User: What is the target, and where does the binder sit on it?

Target sequence: MIRFLLAGAFLLTAEAASAQATNVVREVKADLPAKNTALFTNTGAITPPAVPVAPVAEVKKTLAQPNTVLLDVRTPEEYAAGHLPGAQNLNFRASDVAQQLQRLDPKQTYVVYCASGNRSSKTAVLMQEKGFQQVVNAGAYEDLKKQDVKK

Starting binder: SMNYIYDYYSQQLNNIKSKLNRLIIAHKSGADKKEAKEATKELKELLKEYKKNIEKAYDDEDDDEIKRELKELLKRVKKIKKEIEELLEEIAK

A model of the two together, with the target as the first chain:
């Protein structure tokens, strides 16, 4: 039986094609993550740096200063349903949120809140990356409302 | 989207789909059935791990928009699982 592998050409026989296909299967299997997937479930490694929620006393002290803006980063529908007095709406979920942030004066102080603190943390990270001098994550609307927070 | 968990698992599901497509082609090209079956079952187990992680992220999330994105990932998991099961049936023939 003549082996067609000899002429420096990889092989055009059905046996060579089957062996190459099996090598592909072995490569796919070898490239799978290990059975212990702790690296894939480490939520601390998955989540971006966050800006922690500031104490309400710090939020109130900050808002008492001049050149401070209160931002509600919830949707327009959430804002219309009720918002902190003096808050401006900047929808974090808008497709152009980065462009909206660029129109803001980065030298002012911003106090940012949302429904739970998650969108406001992400907004604060974006603003810090864009060179905003002072951004405070005020956290959740309902907590701030109960404390009579306003600008 | 600023959902980093979504971005990570969306990429991992793309990687699973790419590997599945390679296994489909390899099977059609006459790969060893026992090895193809074993590799496909391991891919299925990896998808189950991602499903569990996405479900945990969904349960821990309080932002409705992010929860919607995670639900869309779970729909993609269901579709890929069906495709994996179809390959296992084809290998068994």
């Amino acid at each position: 039986m003549i082996r067609f592998l000899l002429a420096g050409a990889f092989l055009l026989t059905a046996e060579a094609a089957s062996a190459q296909a099996t090598n592909v299967v072995r490569e796919v299997k070898a490239d799978l993550p290990a059975k212990n997937t702790a690296l894939f479930t480490n939520t601390g490694a998955i989540t971006p740096p966050a800006v922690p929620v500031a104490p309400v006393a710090e939020v109130k002290k900050t808002l008492a200063q001049p050149n401070t803006v209160l931002l509600d980063v919830r949707t327009p529908e959430e804002y219309a349903a009720g918002h902190l007095p003096g808050a401006q709406n900047l929808n974090f979920r808008a497709s152009d949120v980065a462009q909206q942030l660029q129109r803001l004066d980065p030298k002012q102080t911003y106090v940012v809140y949302c429904a739970s603190g998650n969108r406001s943390s992400k907004t604060a990270v974006l603003m810090q990356e864009k060179g905003f001098q002072q951004v405070v994550n005020a956290g959740a609307y309902e907590d701030l409302k109960k404390q009579d927070v306003k600008k | 989207s600023m959902n980093y968990i979504y971005d990570y698992y969306s990429q991992q599901l793309n990687n699973i789909k790419s590997k599945l497509n390679r296994l489909i082609i390899a099977h059609k090209s006459g790969a060893d059935k026992k090895e193809a079956k074993e590799a496909t079952k391991e891919l299925k187990e990896l998808l189950k791990e991602y499903k569990k992680n996405i479900e945990k992220a969904y349960d821990d999330e309080d932002d409705d928009e992010i929860k919607r994105e995670l639900k869309e990932l779970l729909k993609r998991v269901k579709k890929i699982k069906k495709e994996i099961e179809e390959l296992l049936e084809e290998i068994a023939k």

Advisor: The target is a rhodanese-like protein from Hymenobacter. The 93-residue minibinder lays its first two helices against a target helix that offers nonpolar A21, V24, V25 and V28, flanked by charged E27, K29 and D31. Binder loops also reach target F92 and R93. All structures and binding effects here are computed, so experiments might show something different.

User: Taking the start as our template, the best design so far, what does K19→N + L23→F + A31→Y do?

Advisor: This mutant is predicted to be strongly deleterious. In the template, binder K19 forms a salt bridge with target D31, its helix 1 neighbour L23 rests against target V25 and V28, and loop residue A31 meets target A21. The mutant cannot be placed reliably. Lost charge pairing or aromatic crowding could be responsible.

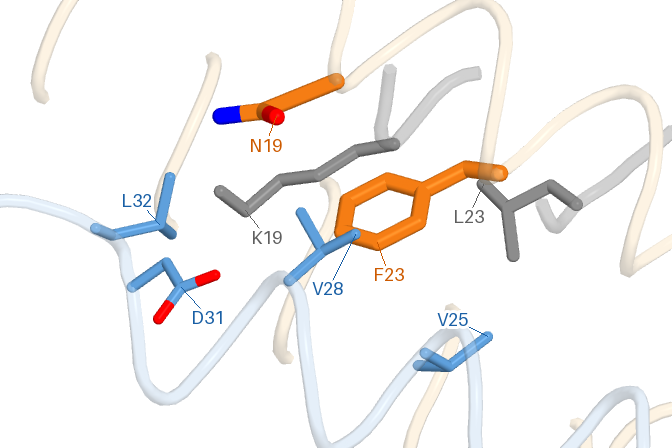
Binder K19→N and L23→F, old side chains gray and new ones orange, with target V25, V28, D31 and L32 in blue. These views use one predicted model apiece and draw its polar contacts as dashes; a bond that most other predictions lack is treated as absent in the text.

User: What about D32→N + E42→D?

Advisor: The pair is predicted to be neutral, so the template stays. Binder loop position 32 hydrogen-bonds to target T22 through its backbone, which asparagine preserves. On helix 2, the shorter D42 still pairs with target K29. Binder E38 loses its bridge to that lysine, while binder L46 and E49 gain contact with target I46.

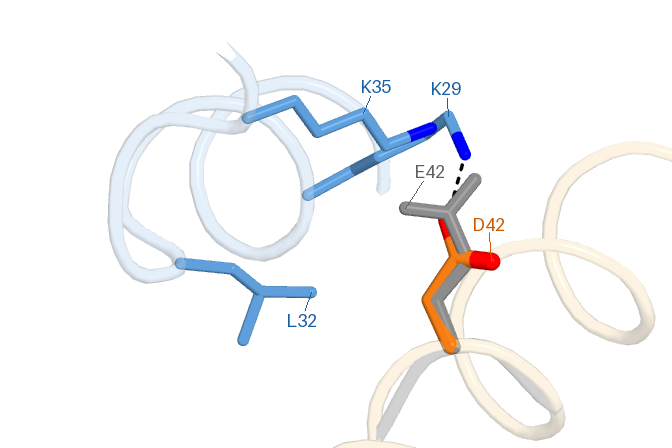
Binder E42→D near target K29, L32 and K35, with the old binder overlaid on the new pose.

User: And L23→G + E65→R?

Advisor: These are predicted to be severely damaging, leaving no dependable binding arrangement. Glycine removes the side chain that covers target V25 and V28, and it can destabilize a helix. Binder E65, on helix 3, has no consistent target partner, so L23→G is the likelier cause.

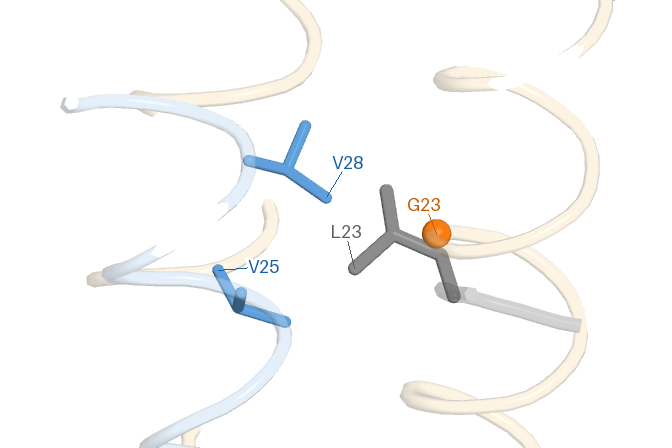
Binder L23→G beside target V25 and V28.

User: How does A39→G + E42→G + D63→P fare?

Advisor: It is predicted to be deleterious. Binder position 42 loses its salt bridge to target K29, although binder E35 picks one up, and loop position 63 loses its bridge to target R93. Binder G39 only grazes the target, much as alanine does. The glycines may also loosen helix 2, but these effects cannot be separated.

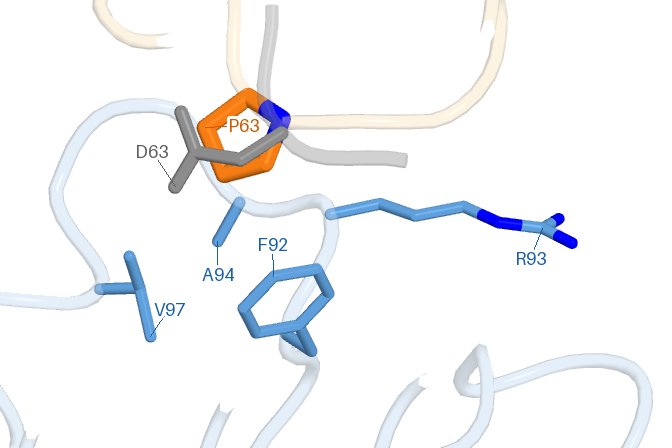
Binder D63→P near target F92, R93 and V97, with the old binder overlaid on the new pose.

User: What happens with I66→L + V77→A?

Advisor: Both together are predicted to be tolerated, without enough gain to be kept. These are helix 3 positions: either side chain at 66 just brushes target K122, and 77 has no stable contact. Binder Y4 gains contacts with target P49 and K122, to no evident benefit.

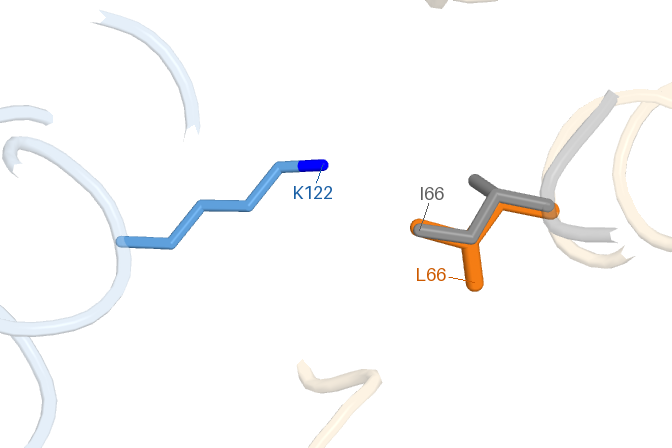
Binder I66→L near target K122, with the old binder overlaid on the new pose.

User: And A31→S + Y50→W?

Advisor: The predicted effect is neutral. Serine is small and keeps the binder loop against target A21. On helix 2, tryptophan reaches target L39 and I46, whereas tyrosine only skims target P33. The contacts do not explain why this extra nonpolar packing brings no advantage.

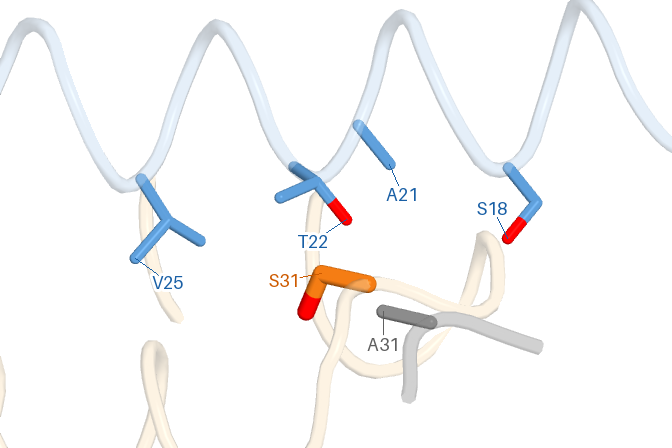
Binder A31→S with target S18, A21, T22 and V25.

User: What does A31→M + L46→K do?

Advisor: It is predicted to be highly deleterious, and the binder's placement becomes uncertain. Methionine adds bulk where alanine meets target A21, while lysine puts a charge where the helix 2 leucine lies against target P33. Either could spoil a close nonpolar fit.

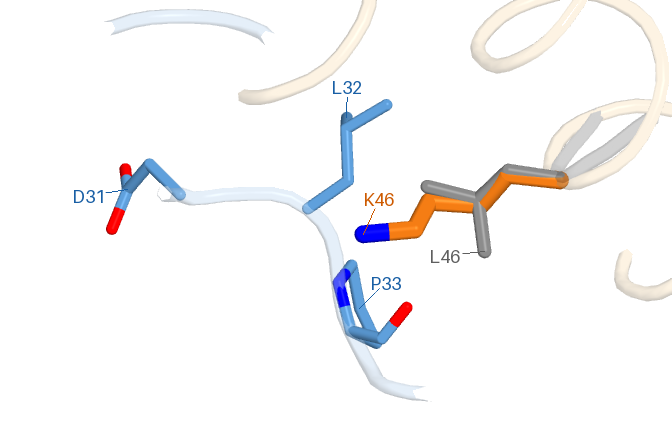
Binder L46→K near target D31, L32 and P33, with the mutant overlaid on the template's pose.

User: How about Y9→R + L23→Y + D62→L?

Advisor: This combination is predicted to be very damaging, and no trustworthy complex emerges. Binder Y9, on helix 1, only lightly touches target I46 in the template. More plausibly, tyrosine at 23 fits poorly against target V25 and V28, or the binder loop misses the hydrogen bond from D62 to target S116.

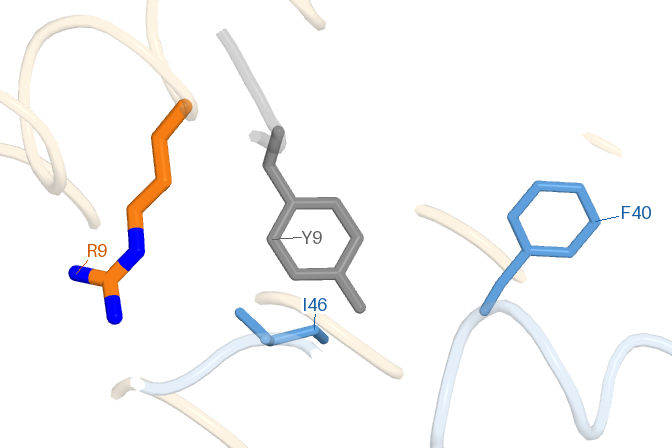
Binder Y9→R near target F40 and I46, with the mutant overlaid on the template's pose.

User: And A31→S + A39→L?

Advisor: The mutant is predicted to be strongly deleterious, with no reliable docking. Since A31→S is tolerated alongside Y50→W, suspicion falls on A39→L. That helix 2 alanine sits just within reach of target V25, K29 and L32, where a leucine might wedge the helices apart.

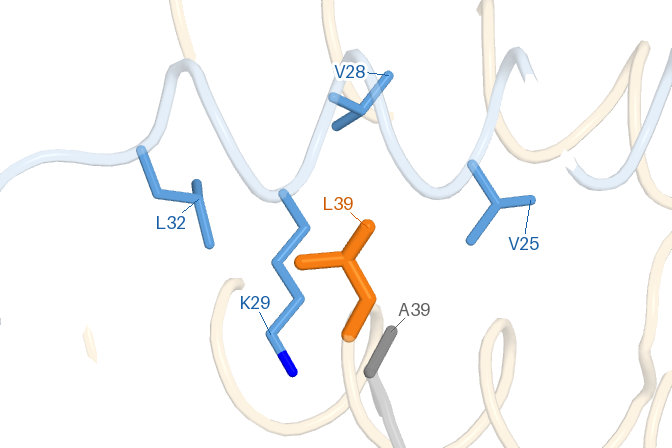
Binder A39→L with target V25, V28, K29 and L32.

User: What about Y8→F + N53→S + I66→L?

Advisor: This is predicted to be beneficial, and it becomes the template. Neither binder Y8 on helix 1 nor N53 on helix 2 has a steady partner beforehand. Now F8 lies along target loop residues I46, T47 and P48, and S53 hydrogen-bonds to the backbone of target I46. Dropping the tyrosine hydroxyl may suit this largely nonpolar stretch, and a short serine may allow a closer approach.

Binder L66 still just brushes target K122, and binder Y4 gains contacts with target P49 and K122. Both features also appear in the neutral I66→L + V77→A mutant, suggesting that the benefit comes from F8, S53 or both.

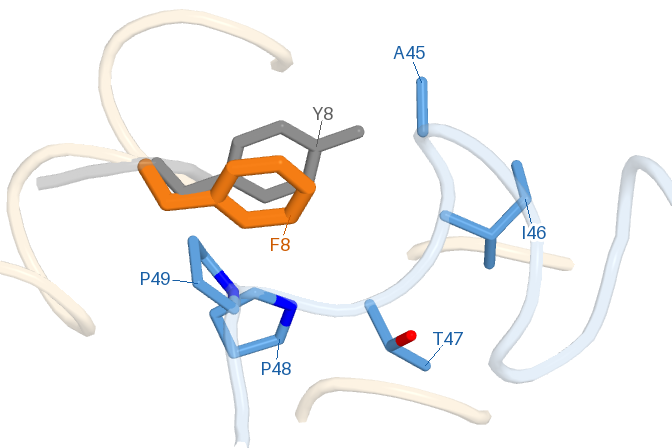
Binder Y8→F beside target A45 through P49, with the old binder overlaid on the new pose.

User: What does Q12→R + E42→L do on that template?

Advisor: The pair is predicted to be advantageous, and both substitutions carry forward. On helix 1, the longer R12 hydrogen-bonds to the backbone of target A45, where glutamine has no lasting contact. Binder L42 gives up the salt bridge to target K29 but lies against that residue and V25; lysine's hydrocarbon stem can make a good partner for leucine.

The binder also shifts. Its K19 moves from target D31 and L32 to V24 and E27, and its R22 gains a hydrogen bond to target Q20. Either substitution could drive the gain.

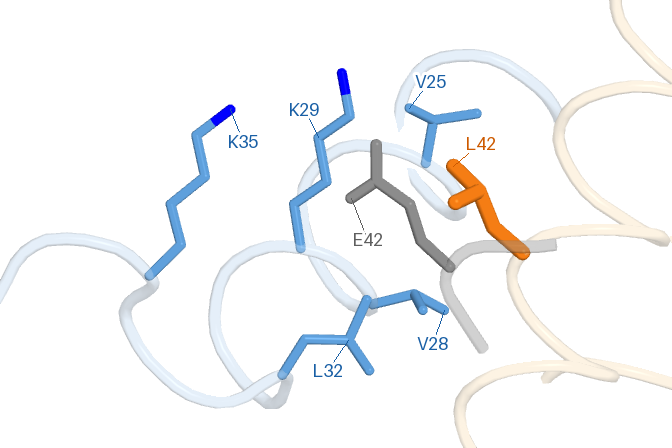
Binder E42→L with target V25, V28, K29 and L32.

User: And Y4→M + A39→L?

Advisor: Together they are predicted to be severely damaging. Binder Y4, on helix 1, hydrogen-bonds to the backbone of target P49 and touches target K122, V125 and L126. Methionine lacks the ring and hydroxyl, and retains only V125 and L126. Binder position 39 moves from target A21 and V24 to V25 and K29 as the pose shifts, and binder K19 returns to its earlier partners. Both mutants carrying L39 fare badly, consistent with crowding, though losing Y4 may matter too.

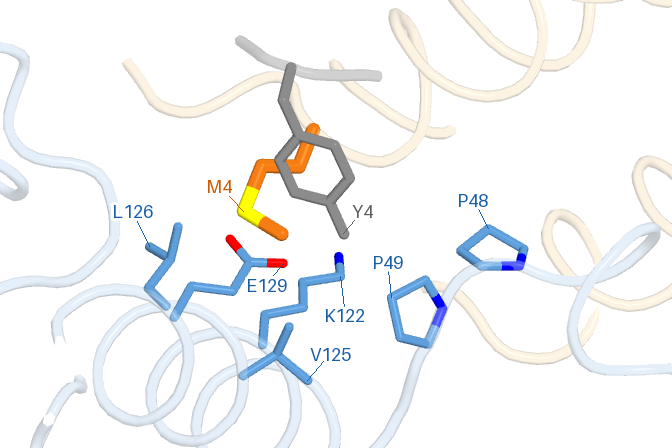
Binder Y4→M with target P48, P49, K122, V125 and L126.

User: What about N3→D alone?

Advisor: It is predicted to be beneficial and joins the template. Asparagine in this binder loop has no regular partner, whereas aspartate forms salt bridges with target R93 and K122 and lies against F92. Other binder residues rearrange: D62 and D63 lose their bridges to target R93, D62 pairs with target R119, and E61 hydrogen-bonds to target N118. The gain belongs to this substitution, probably because it brings negative charge to a basic patch with little change in size.

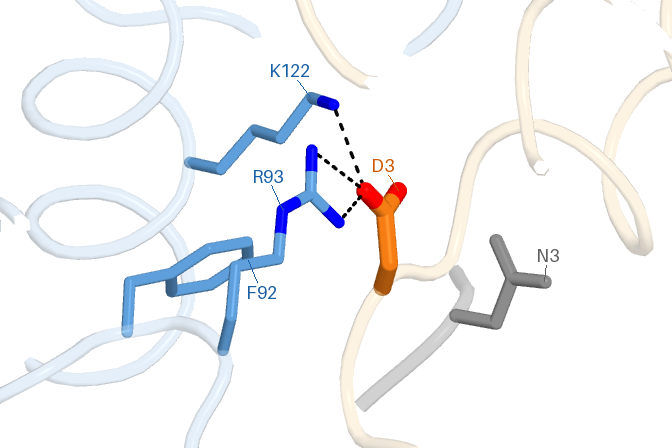
Binder N3→D with target F92, R93 and K122.

User: How does S29→N + E69→K compare?

Advisor: It is predicted to be neutral and is not retained. Binder S29, at the end of helix 1, hydrogen-bonds to the backbone of target L12, while asparagine makes only glancing contact with target F10, T13, A14 and A17. That bond therefore seems dispensable. Position 69 on helix 3 has no steady contact with either charge.

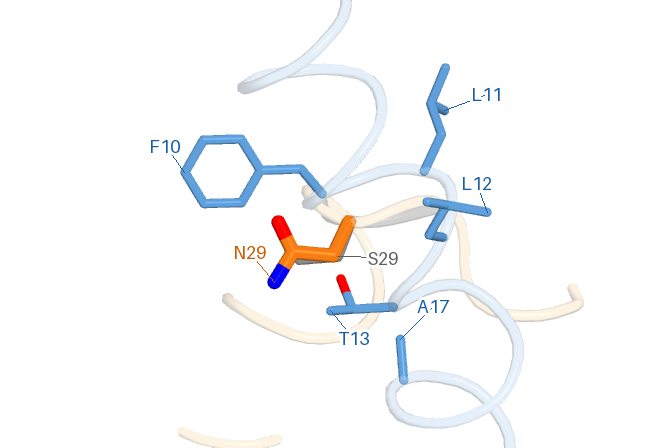
Binder S29→N with target F10 through T13 and A17.

User: And E45→L?

Advisor: The substitution is predicted to be tolerated, leaving the template unchanged. Leucine on helix 2 settles against target L32, which glutamate scarcely reaches. The contact may be too peripheral to matter.

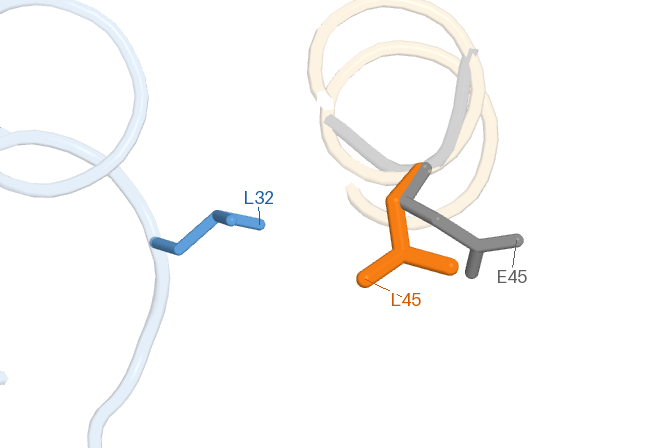
Binder E45→L beside target L32.

User: What does L42→V + D63→W do?

Advisor: A neutral effect is predicted, so the template stands. The smaller valine meets target L32 instead of V25, V28 and K29, and the binder shifts, restoring its K19 bridge to target D31. Tryptophan lies against target R93, as aspartate does. Binder D63 no longer forms a salt bridge in this template, which may explain why its charge can go.

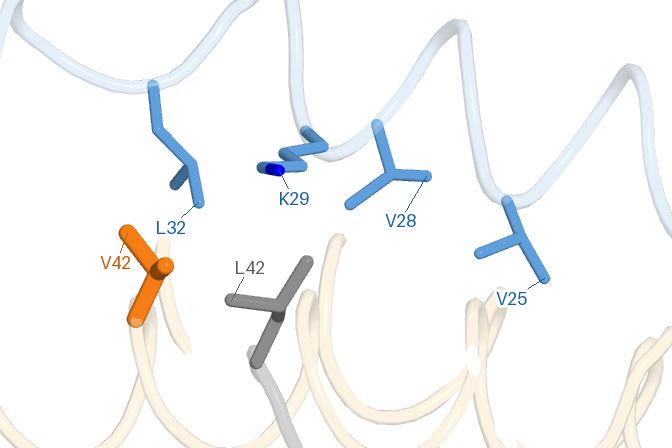
Binder L42→V with target V25, V28, K29 and L32.

User: And E35→Q?

Advisor: This is predicted to be neutral too. Both side chains on helix 2 only skim target S18, A21 and T22, none of which offers a charged partner, so removing the charge probably costs little.

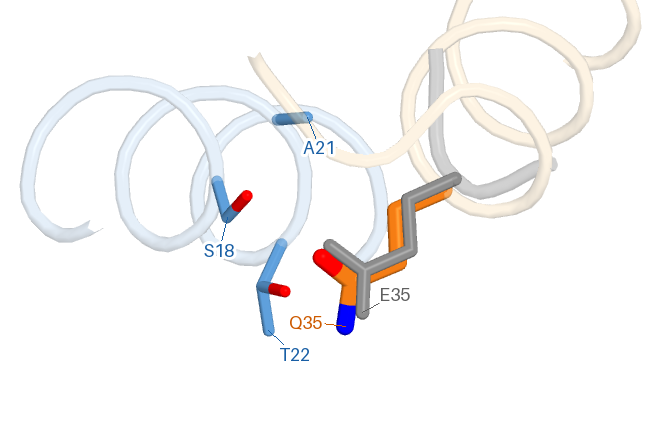
Binder E35→Q with target S18, A21 and T22.

User: Which design is best overall?

Advisor: It carries N3→D + Y8→F + Q12→R + E42→L + N53→S + I66→L. The set is predicted to be strongly beneficial relative to the start, and the interface is modelled with confidence.

Final binder: SMDYIYDFYSQRLNNIKSKLNRLIIAHKSGADKKEAKEATKLLKELLKEYKKSIEKAYDDEDDDELKRELKELLKRVKKIKKEIEELLEEIAK

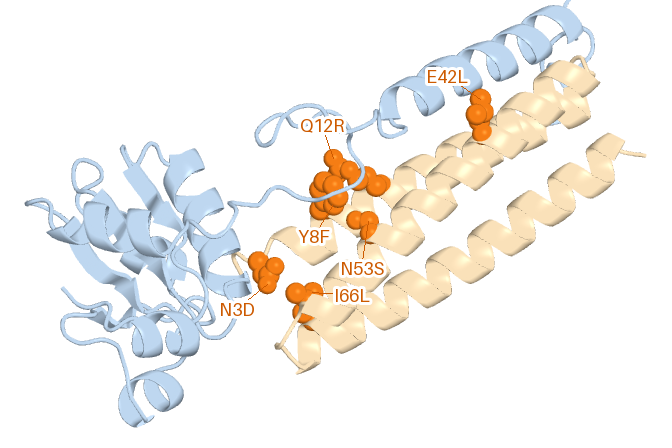
The final complex, target pale blue and binder pale orange, with side chains that differ from the start as orange spheres.

User: What does this target want from a binder?

Advisor: The predictions favor engaging three neighbouring surfaces. Along the target helix from A17 to D31, they favor nonpolar binder side chains at 23, 42 and 46 and small ones at 31 and 39, with binder R22 pairing with target E27. On the target loop from A45 to P49, they favor aromatic binder Y4 and F8, plus hydrogen bonds to the target backbone from Y4, R12 and S53. At the basic patch of target R93, R119 and K122, they favor acidic binder residues at 3, 61 and 62, with D3 the best supported.

They disfavor leucine at binder position 39, bulk at 31, glycine or aromatics at 23, glycines in helix 2, lysine at 46 and loss of Y4, although each warning comes from mutants with several substitutions. Changes at binder positions 29, 35 and 45 make little predicted difference, even when a contact is gained or lost.